Researcher: The target is a CAP domain-containing protein from Burkholderiales, possibly a single domain of it: MNLRHTATATSVLATLLLASCGGGGGGGGGGVPLGLGVPAAPAPAPAPATAPAPAPASAPTALESCGLPDFAQDTITRVNQFRSEARTCGTTQFPAAAPLSWNTRLDTAAARQSNDMVAKNFFDHTGSDGSTVGVRVTDAGYAWSGVAENIAAGQTSVASAMNSWQLSEGHCRNLMGASYKHVALACVRGTSANAYPFYWTMVLATP

The starting minibinder is: QEIDEEDEEALEFLKEWLRAKGLGNKYKIRVKSSAYFKDPDGKEKKKEDEEDEEEEFEVNFDFPPEEQ

Co-folded model of the target and the binder:
């Protein structure tokens, strides 16, 4: 028999800072009748100022997400949080690295590999057609000078895949590569014929 | 922080996959890595000082009890 916990709501009172609006000139008091002489009415009329801030480009969308919500943004947030601090990968120290941007061509390459691993029931960096990650990224139309790939199988969330990679020396080194500019992640669900229930491919690259 | 906020569809899929495999609540996970660079001639080269790293682990998955 479990007693329900009472949720304690913490209210944070925002303190309003009043800027002096009348520029010091407050002559609004001059003996005016009711409701009068109150010139300090800040209520300017009719400017329609509800234009939203210019949105950045739409939030990135992954080609293959295993149905996980906010997949591409969650990936970017976690990768860049990891890169934002100095890290030690095995015995190698890495300074904090610049944030990466999602890239749809890397996403194409990542999705290709995860789909291939499921369709042909294998777990390897070499595609069933003999392709390397570099070939797949080139085929996706991304001209690269450096590329890395982290793959995982069985993890059930972006967080879990990231944690496995962060704790592994070679994967950690790929995550911390200072030259990389772009990243994408793909996840494809296995079938009962596959050795694993989920197949993950992360691609990091720089032109 | 909150490990209880798991995606319900992913958990349901995992349950069905485990049942189809006859595995109960245990299965394995793996990782592998690789990296390449282009040399000045434009040729793809695997990073010389890195072997592909792979690790495999066994995990137990505890499913939450059904609510009444």
């Amino acid at each position: 028999m479990n007693l329900r916990h009472t949720a304690t709501a913490t209210s944070v009172l925002a303190t309003l800072l009043l800027a002096s609006c009348g520029g010091g000139g407050g002559g609004g008091g001059g003996g005016v009748p009711l409701g009068l002489g109150v010139p300090a009415a800040p209520a300017p009329a009719p400017a329609p100022a509800t234009a939203p801030a210019p949105a950045p480009a739409s939030a990135p969308t992954a080609l293959e997400s295993c149905g996980l919500p906010d997949f591409a943004q969650d990936t970017i947030t976690r990768v860049n949080q990891f890169r934002s601090e100095a890290r030690t990968c095995g015995t190698t120290q890495f300074p904090a690295a610049a944030p990466l941007s999602w890239n749809t061509r890397l996403d194409t390459a990542a999705a290709r590999q995860s789909n291939d691993m499921v369709a042909k029931n294998f777990f390897d960096h070499t595609g069933s057609d003999g392709s390397t990650v570099g070939v797949r990224v080139t085929d996706a139309g991304y001209a690269w000078s450096g590329v890395a790939e982290n793959i995982a199988a069985g993890q059930t969330s972006v967080a879990s895949a990231m944690n496995s990679w962060q704790l592994s020396e070679g994967h950690c080194r790929n995550l911390m590569g200072a030259s990389y500019k772009h990243v994408a992640l793909a996840c494809v669900r296995g079938t009962s014929a596959n050795a694993y229930p989920f197949y993950w491919t992360m691609v990091l690259a720089t032109p | 922080q909150e490990i209880d906020e798991e995606d319900e569809e992913a958990l349901e899929f995992l349950k069905e996959w485990l049942r189809a495999k006859g595995l109960g609540n245990k299965y394995k996970i793996r990782v592998k890595s690789s990296a390449y660079f282009k040399d000045p001639d434009g040729k793809e080269k695997k990073k010389e000082d890195e072997e592909d790293e792979e690790e495999e682990f066994e995990v137990n998955f505890d499913f939450p009890p059904e609510e009444q």

Where do they meet?

Modeller: The binder's first strand pairs with the target's backbone from Ser145 to Ala153, passing target His125 and His171. The binder's helix lies against target Arg189 to Phe198. All structures and outcomes here come from computation, not experiment.

Researcher: Binder Lys38 rests against target Trp144 and Ser145, pairing with the latter's backbone. Summarise the binding consequence of Lys38 to Phe.

Modeller: Reduced binding is predicted, so the starting design remains the parent, the best design so far. Phe keeps those contacts and binder Arg30 gains a hydrogen bond to target Tyr196, which leaves the decline unexplained.

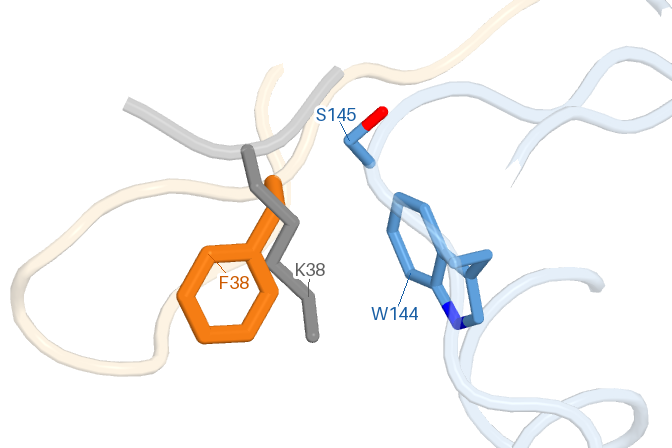
Binder Lys38 to Phe, with the old side chain gray, the new one orange, and target Trp144 and Ser145 blue. Throughout, dashed lines are the polar contacts of just the one model drawn; the text goes by what most predictions agree on, which may be fewer bonds.

Researcher: Binder Phe13 touches target Arg189, Pro197 and Phe198, and binder Tyr27 touches target Gly154 and Pro197. What is the expected effect of Phe13 to Met, Tyr27 to Arg and Lys38 to Tyr?

Modeller: They are expected to diminish binding greatly. The binder sits differently: Met13 loses target Pro197, Arg27 has no lasting partner, and Tyr38 pairs with target Val147. Losing aromatic rings around that proline may matter, but no replacement is isolated.

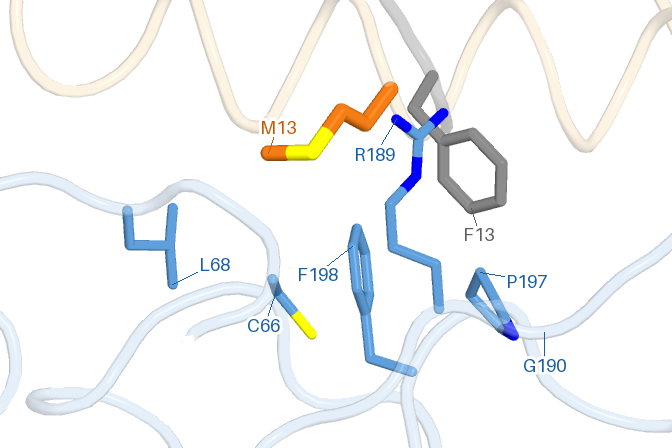
Phe13 to Met near target Leu68, Arg189, Pro197 and Phe198.

Researcher: Binder Tyr36 lies against target Thr132, Val133 and Trp144, while binder Glu56 grazes target Tyr196. Is combining Tyr27 to Gln, Tyr36 to Gln and Glu56 to Trp likely to harm binding?

Modeller: Yes, the predicted harm is large. Both glutamines keep most of the tyrosines' partners, but Trp56 finds no steady contact and the binder shifts. Glutamine may pack less well than a ring, though the blame cannot be divided.

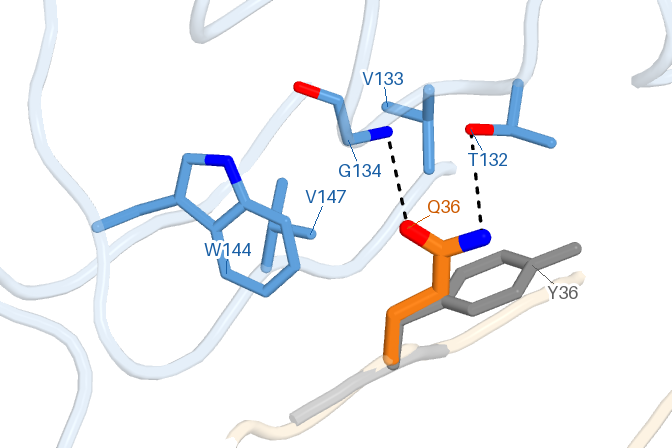
Tyr36 to Gln near target Thr132, Val133 and Trp144.

Researcher: Binder Lys32 forms a salt bridge with target Asp124, Ser34 hydrogen-bonds to target His125, and Glu53 to target Ser168, Glu169 and Gly170. Summarise the consequence of Lys32 to Ile, Ser34 to Thr and Glu53 to Lys.

Modeller: Predicted binding is essentially unaltered, and the parent stays. Those side-chain bonds vanish, while Ile32 and Thr34 preserve the packing and backbone bonds. The lost bonds may be dispensable, or opposing effects may cancel.

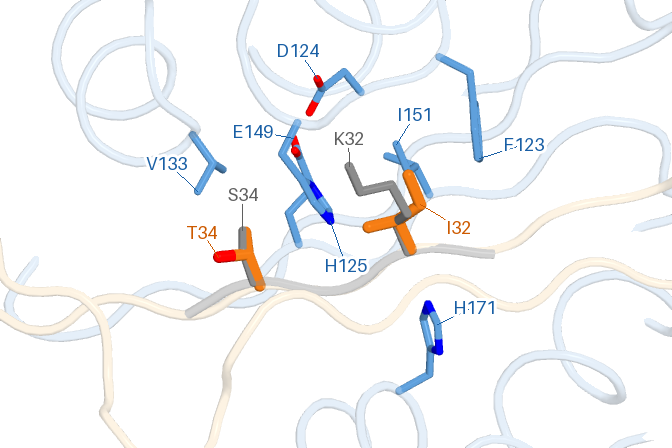
Lys32 to Ile and Ser34 to Thr near target Asp124 and His125, with the old binder overlaid on the new pose.

Researcher: Binder Trp17 covers target Ala195, Tyr196 and Pro197 and hydrogen-bonds to the target's Thr191 backbone. What is expected from Trp17 to Ser?

Modeller: Greatly diminished binding is expected. Ser only brushes target Pro197, and binder Lys21 stops packing against target Ser192. The large indole probably anchors the helix on this target loop, a space serine cannot fill.

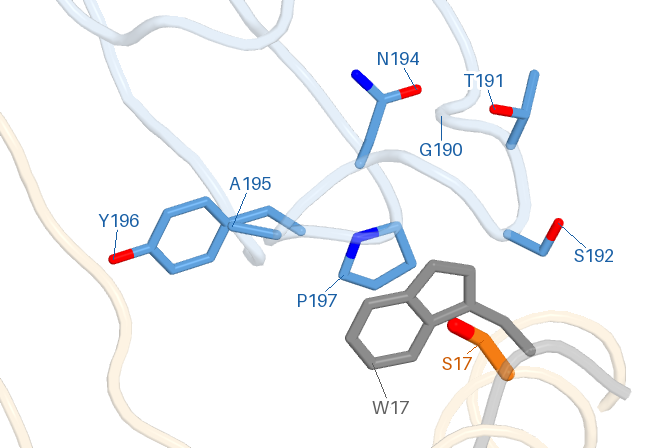
Trp17 to Ser near target Thr191, Ala195, Tyr196 and Pro197.

Researcher: Binder Lys21 leans on target Ser192 and hydrogen-bonds to the backbone there and at target Asn194. Is Lys21 to Tyr likely to be harmful?

Modeller: Yes, very harmful in the prediction. Tyr retains the hydrogen bonds but not the packing, and binder Trp17 loses its bond to target Thr191. A rigid ring may disturb how the helix sits.

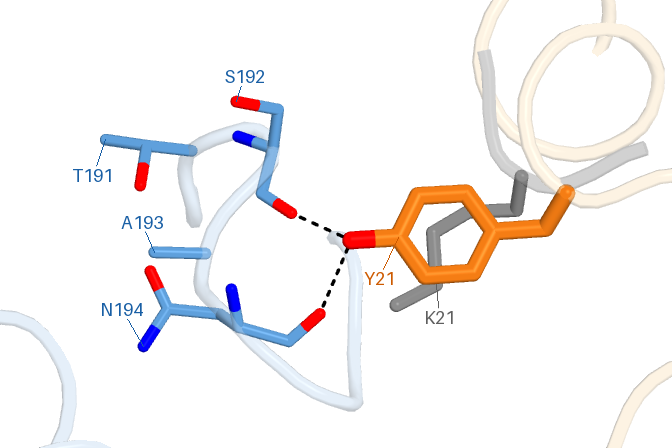
Lys21 to Tyr near target Ser192 and Asn194.

Researcher: Summarise the consequence of binder Glu53 to Lys alone, beside the target's Ser168 to Gly170 stretch.

Modeller: Predicted binding is about the same, so Glu stays. Lys makes no stable contact, suggesting that the hydrogen bonds from this third-strand position add little.

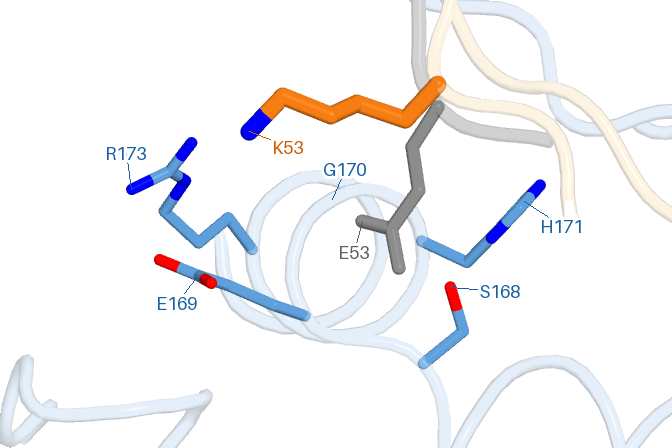
Glu53 to Lys near target Ser168, Glu169 and Gly170.

Researcher: Ala20, in the binder's helix, only skims target Ser192. What is the expected effect of Ala20 to Asn?

Modeller: Essentially none is expected, and the parent is unchanged. Asn skims the same serine, so the position appears peripheral.

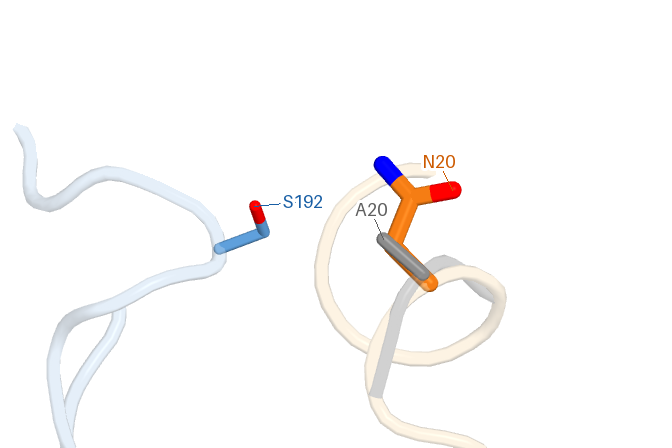
Ala20 to Asn near target Ser192.

Researcher: Binder Ile29 touches target Gly154 and Gln155, Ala35 touches target Ala148, and Tyr36 pairs with target Val147. Are Ile29 to Asn, Ala35 to His and Tyr36 to Phe likely to be harmful together?

Modeller: Yes, much weaker binding is predicted. Asn29 bonds to the target's Gly154 backbone, but His35 and Phe36 take over contacts that belong to binder Ser33 and Ser34 in the parent. This part of the strand apparently slips by two residues, and which replacement drives that is unresolved.

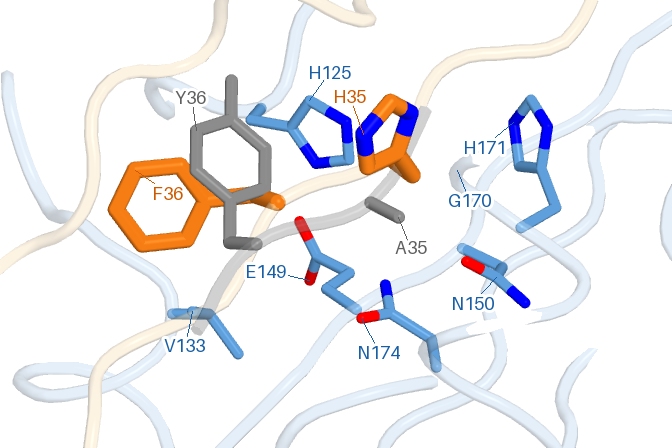
Tyr36 to Phe and Ala35 to His near target His125, Glu149 and His171, with the old binder overlaid.

Researcher: Summarise the consequence of binder Lys21 to Arg, at the contact with target Ser192 and Asn194.

Modeller: Reduced binding is predicted. Like Tyr, Arg keeps the hydrogen bonds but loses the Ser192 packing, and binder Trp17 again loses its bond to target Thr191. The binder also shifts. Positive charge seems insufficient, and lysine's slimmer tip may fit better.

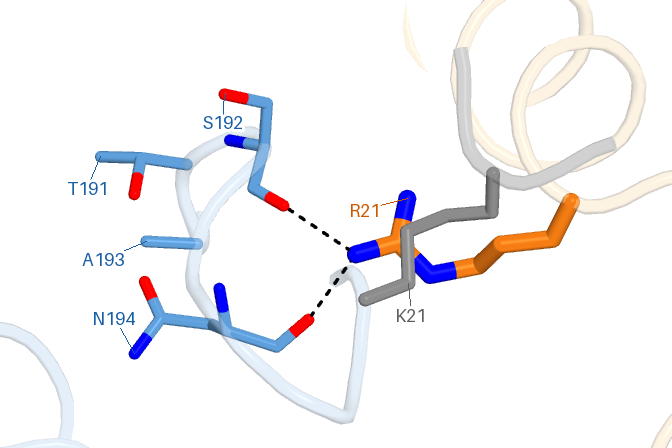
Lys21 to Arg near target Thr191, Ser192 and Asn194.

Researcher: What is expected from binder Phe13 to Met alone, where the ring meets target Arg189, Pro197 and Phe198?

Modeller: It is expected to diminish binding. Met settles against nothing on the target. A flat ring probably suits this patch better than a flexible chain does.

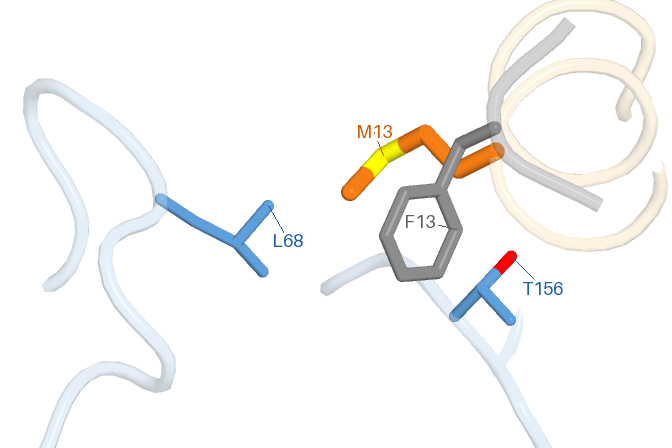
Phe13 to Met with target Leu68 and Thr156, and the old binder overlaid.

Researcher: Is binder Ile29 to Gln, against target Gly154 and Gln155, likely to be harmful?

Modeller: No, it is predicted to be beneficial, and this variant becomes the parent. Gln keeps the packing and adds a hydrogen bond to the target's Gly154 backbone, although binder Ser34 loses its side-chain bond to target His125. An amide probably suits this accessible backbone. Asn makes the same bond, but its companion replacements obscure its own effect.

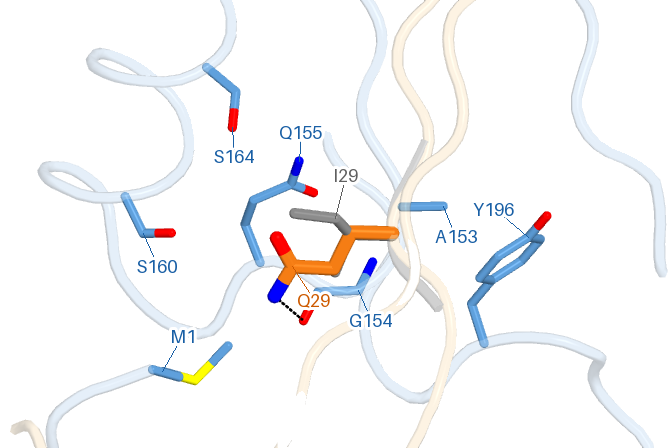
Ile29 to Gln near target Gly154 and Gln155.

Researcher: Besides its salt bridge to target Asp124, binder Lys32 lies against target Phe123, His125 and Ile151. Summarise the consequence of Lys32 to Ile alone.

Modeller: Enhanced binding is predicted, and Ile32 joins Gln29 in the parent. The salt bridge goes, the packing and backbone bonds remain, and binder Glu51 gains contacts with target Glu169 and Gly170. A branched, strand-favoring residue may suit these largely nonpolar neighbors. In the earlier neutral combination, the other replacements or the different parent may mask that benefit.

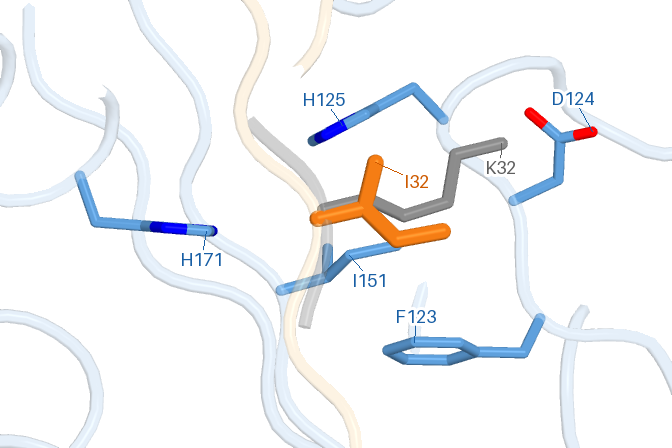
Lys32 to Ile near target Phe123, Asp124, His125 and Ile151.

Researcher: Binder Val31 touches target Ala152, Trp165 and His171, Ser33 sits against that histidine, and Glu53 now contacts target Ser168. What is expected from Val31 to Ile, Ser33 to Asp and Glu53 to Lys?

Modeller: Binding is expected to fall sharply. The binder moves, Ile31 meets target Gly154 instead, Asp33 loses the backbone bonds to target His125 and His171, and Lys53 is disengaged. The strand's center seems dislodged, though this variant cannot show which replacement is responsible.

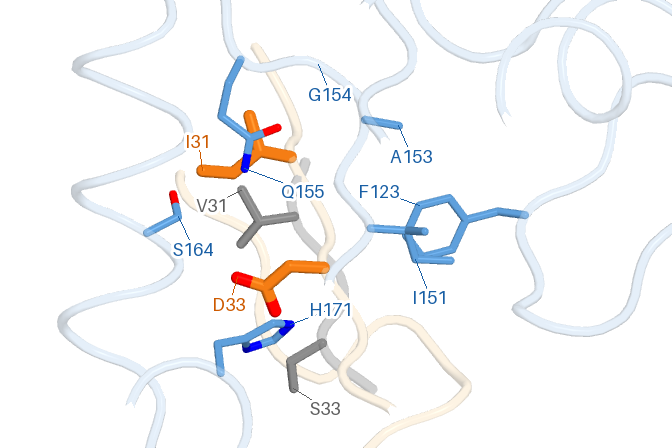
Val31 to Ile and Ser33 to Asp near target Gly154 and His171, with the old binder overlaid.

Researcher: Is binder Ser33 to Asp alone, beside target His125 and His171, likely to be harmful?

Modeller: Yes, a large loss is predicted. Asp keeps the backbone bond to His125 but loses both the bond and the packing with His171. The site probably cannot accommodate a larger, charged group, which could be enough to explain the preceding variant's decline.

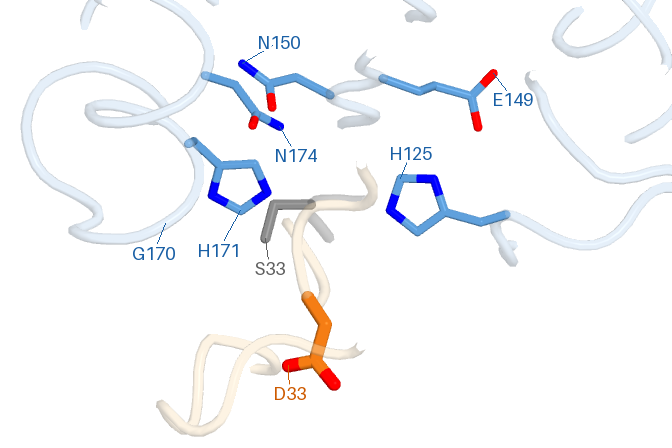
Ser33 to Asp near target His125 and His171.

Researcher: Binder Asp7 touches target Leu68, Val31 faces target Trp165, and Ser34 rests on target His125. Summarise the consequence of Asp7 to Asn, Val31 to Ile and Ser34 to Thr.

Modeller: Enhanced binding is predicted, and all three enter the parent. Asn7 and Thr34 keep the existing contacts, while Ile31 holds valine's partners and also reaches target Ser164. Fuller packing and threonine's preference for strands are plausible contributors, but the gain belongs to the set.

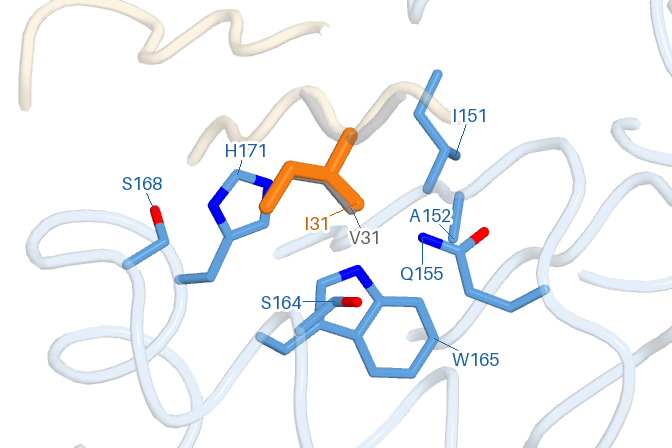
Val31 to Ile near target Ala152, Ser164, Trp165 and His171.

Researcher: Glu48, in a binder loop, forms a salt bridge with target Arg173. What is the expected effect of Glu48 to Phe?

Modeller: No appreciable effect is expected, so Glu stays. Phe lies against the same arginine, perhaps trading the charge pair for packing of similar value.

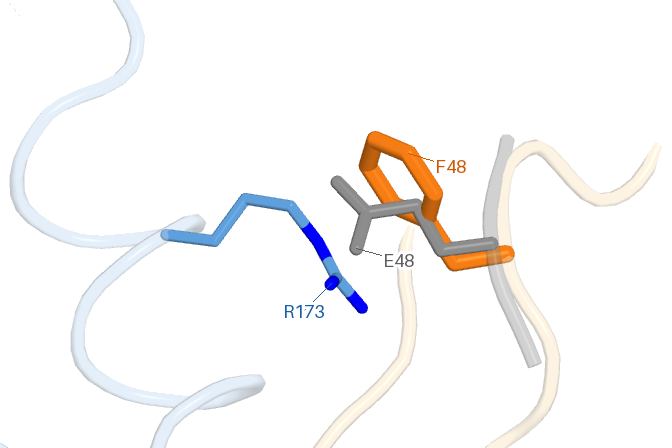
Glu48 to Phe near target Arg173.

Researcher: Binder Arg30 contacts target Phe123 and Tyr196 and pairs with the target's Ala153 backbone. Is Arg30 to Lys likely to be harmful?

Modeller: Yes, it is predicted to weaken binding. Lys keeps those contacts, while binder Glu50 replaces Glu48 as the partner of target Arg173. The contacts give no clear explanation, though arginine's flat end may suit the aromatic neighbors better.

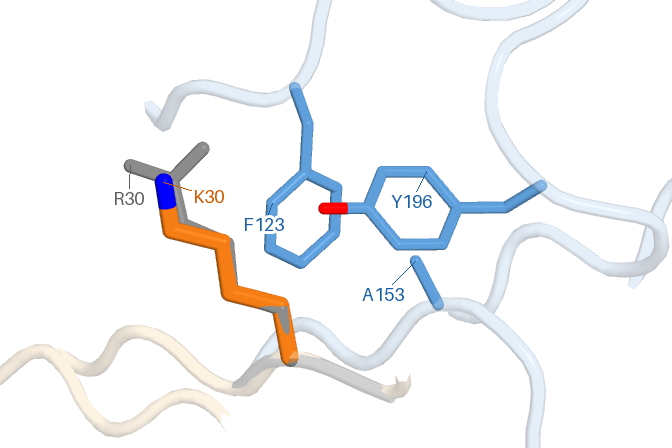
Arg30 to Lys near target Phe123, Ala153 and Tyr196.

Researcher: Which design is best overall?

Modeller: The one carrying Asp7 to Asn, Ile29 to Gln, Val31 to Ile, Lys32 to Ile and Ser34 to Thr. It is predicted to bind far better than the start, with a confidently modelled interface: QEIDEENEEALEFLKEWLRAKGLGNKYKQRIISTAYFKDPDGKEKKKEDEEDEEEEFEVNFDFPPEEQ

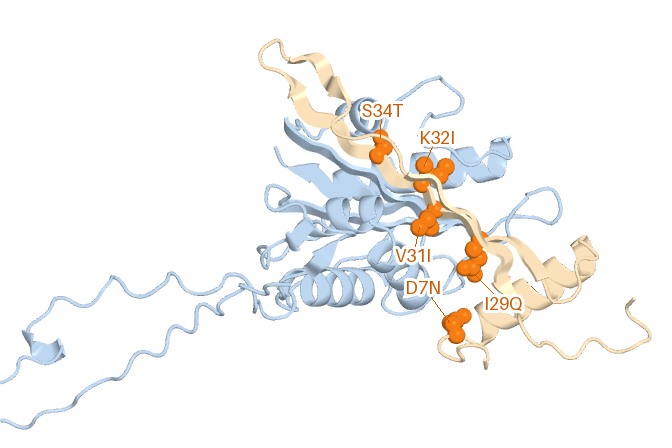
The final complex, with the target pale blue, the binder pale orange, and side chains that differ from the start as orange spheres.

Researcher: What does this target want from a binder?

Modeller: The predictions favor a strand paired in register with target Ser145 to Ala153. On the binder, that means Gln29 to bond with the target's backbone, Arg30 against aromatic rings, nonpolar Ile32, and a small Ser33 beside target His171. Branched Ile31 and Thr34 are favored as a set with Asn7. In the helix, the predictions favor aromatic Phe13 and Trp17 around target Pro197, with slender Lys21 reaching the neighboring backbone.

They argue against Asp at binder position 33, Ser at 17, Met at 13, bulkier residues at 21, Lys at 30 and Phe at 38. Keeping Tyr27, Ala35 and Tyr36 looks prudent, though that evidence comes only from combined replacements. Binder positions 20, 48 and 53 tolerate the replacements tried, with no predicted gain.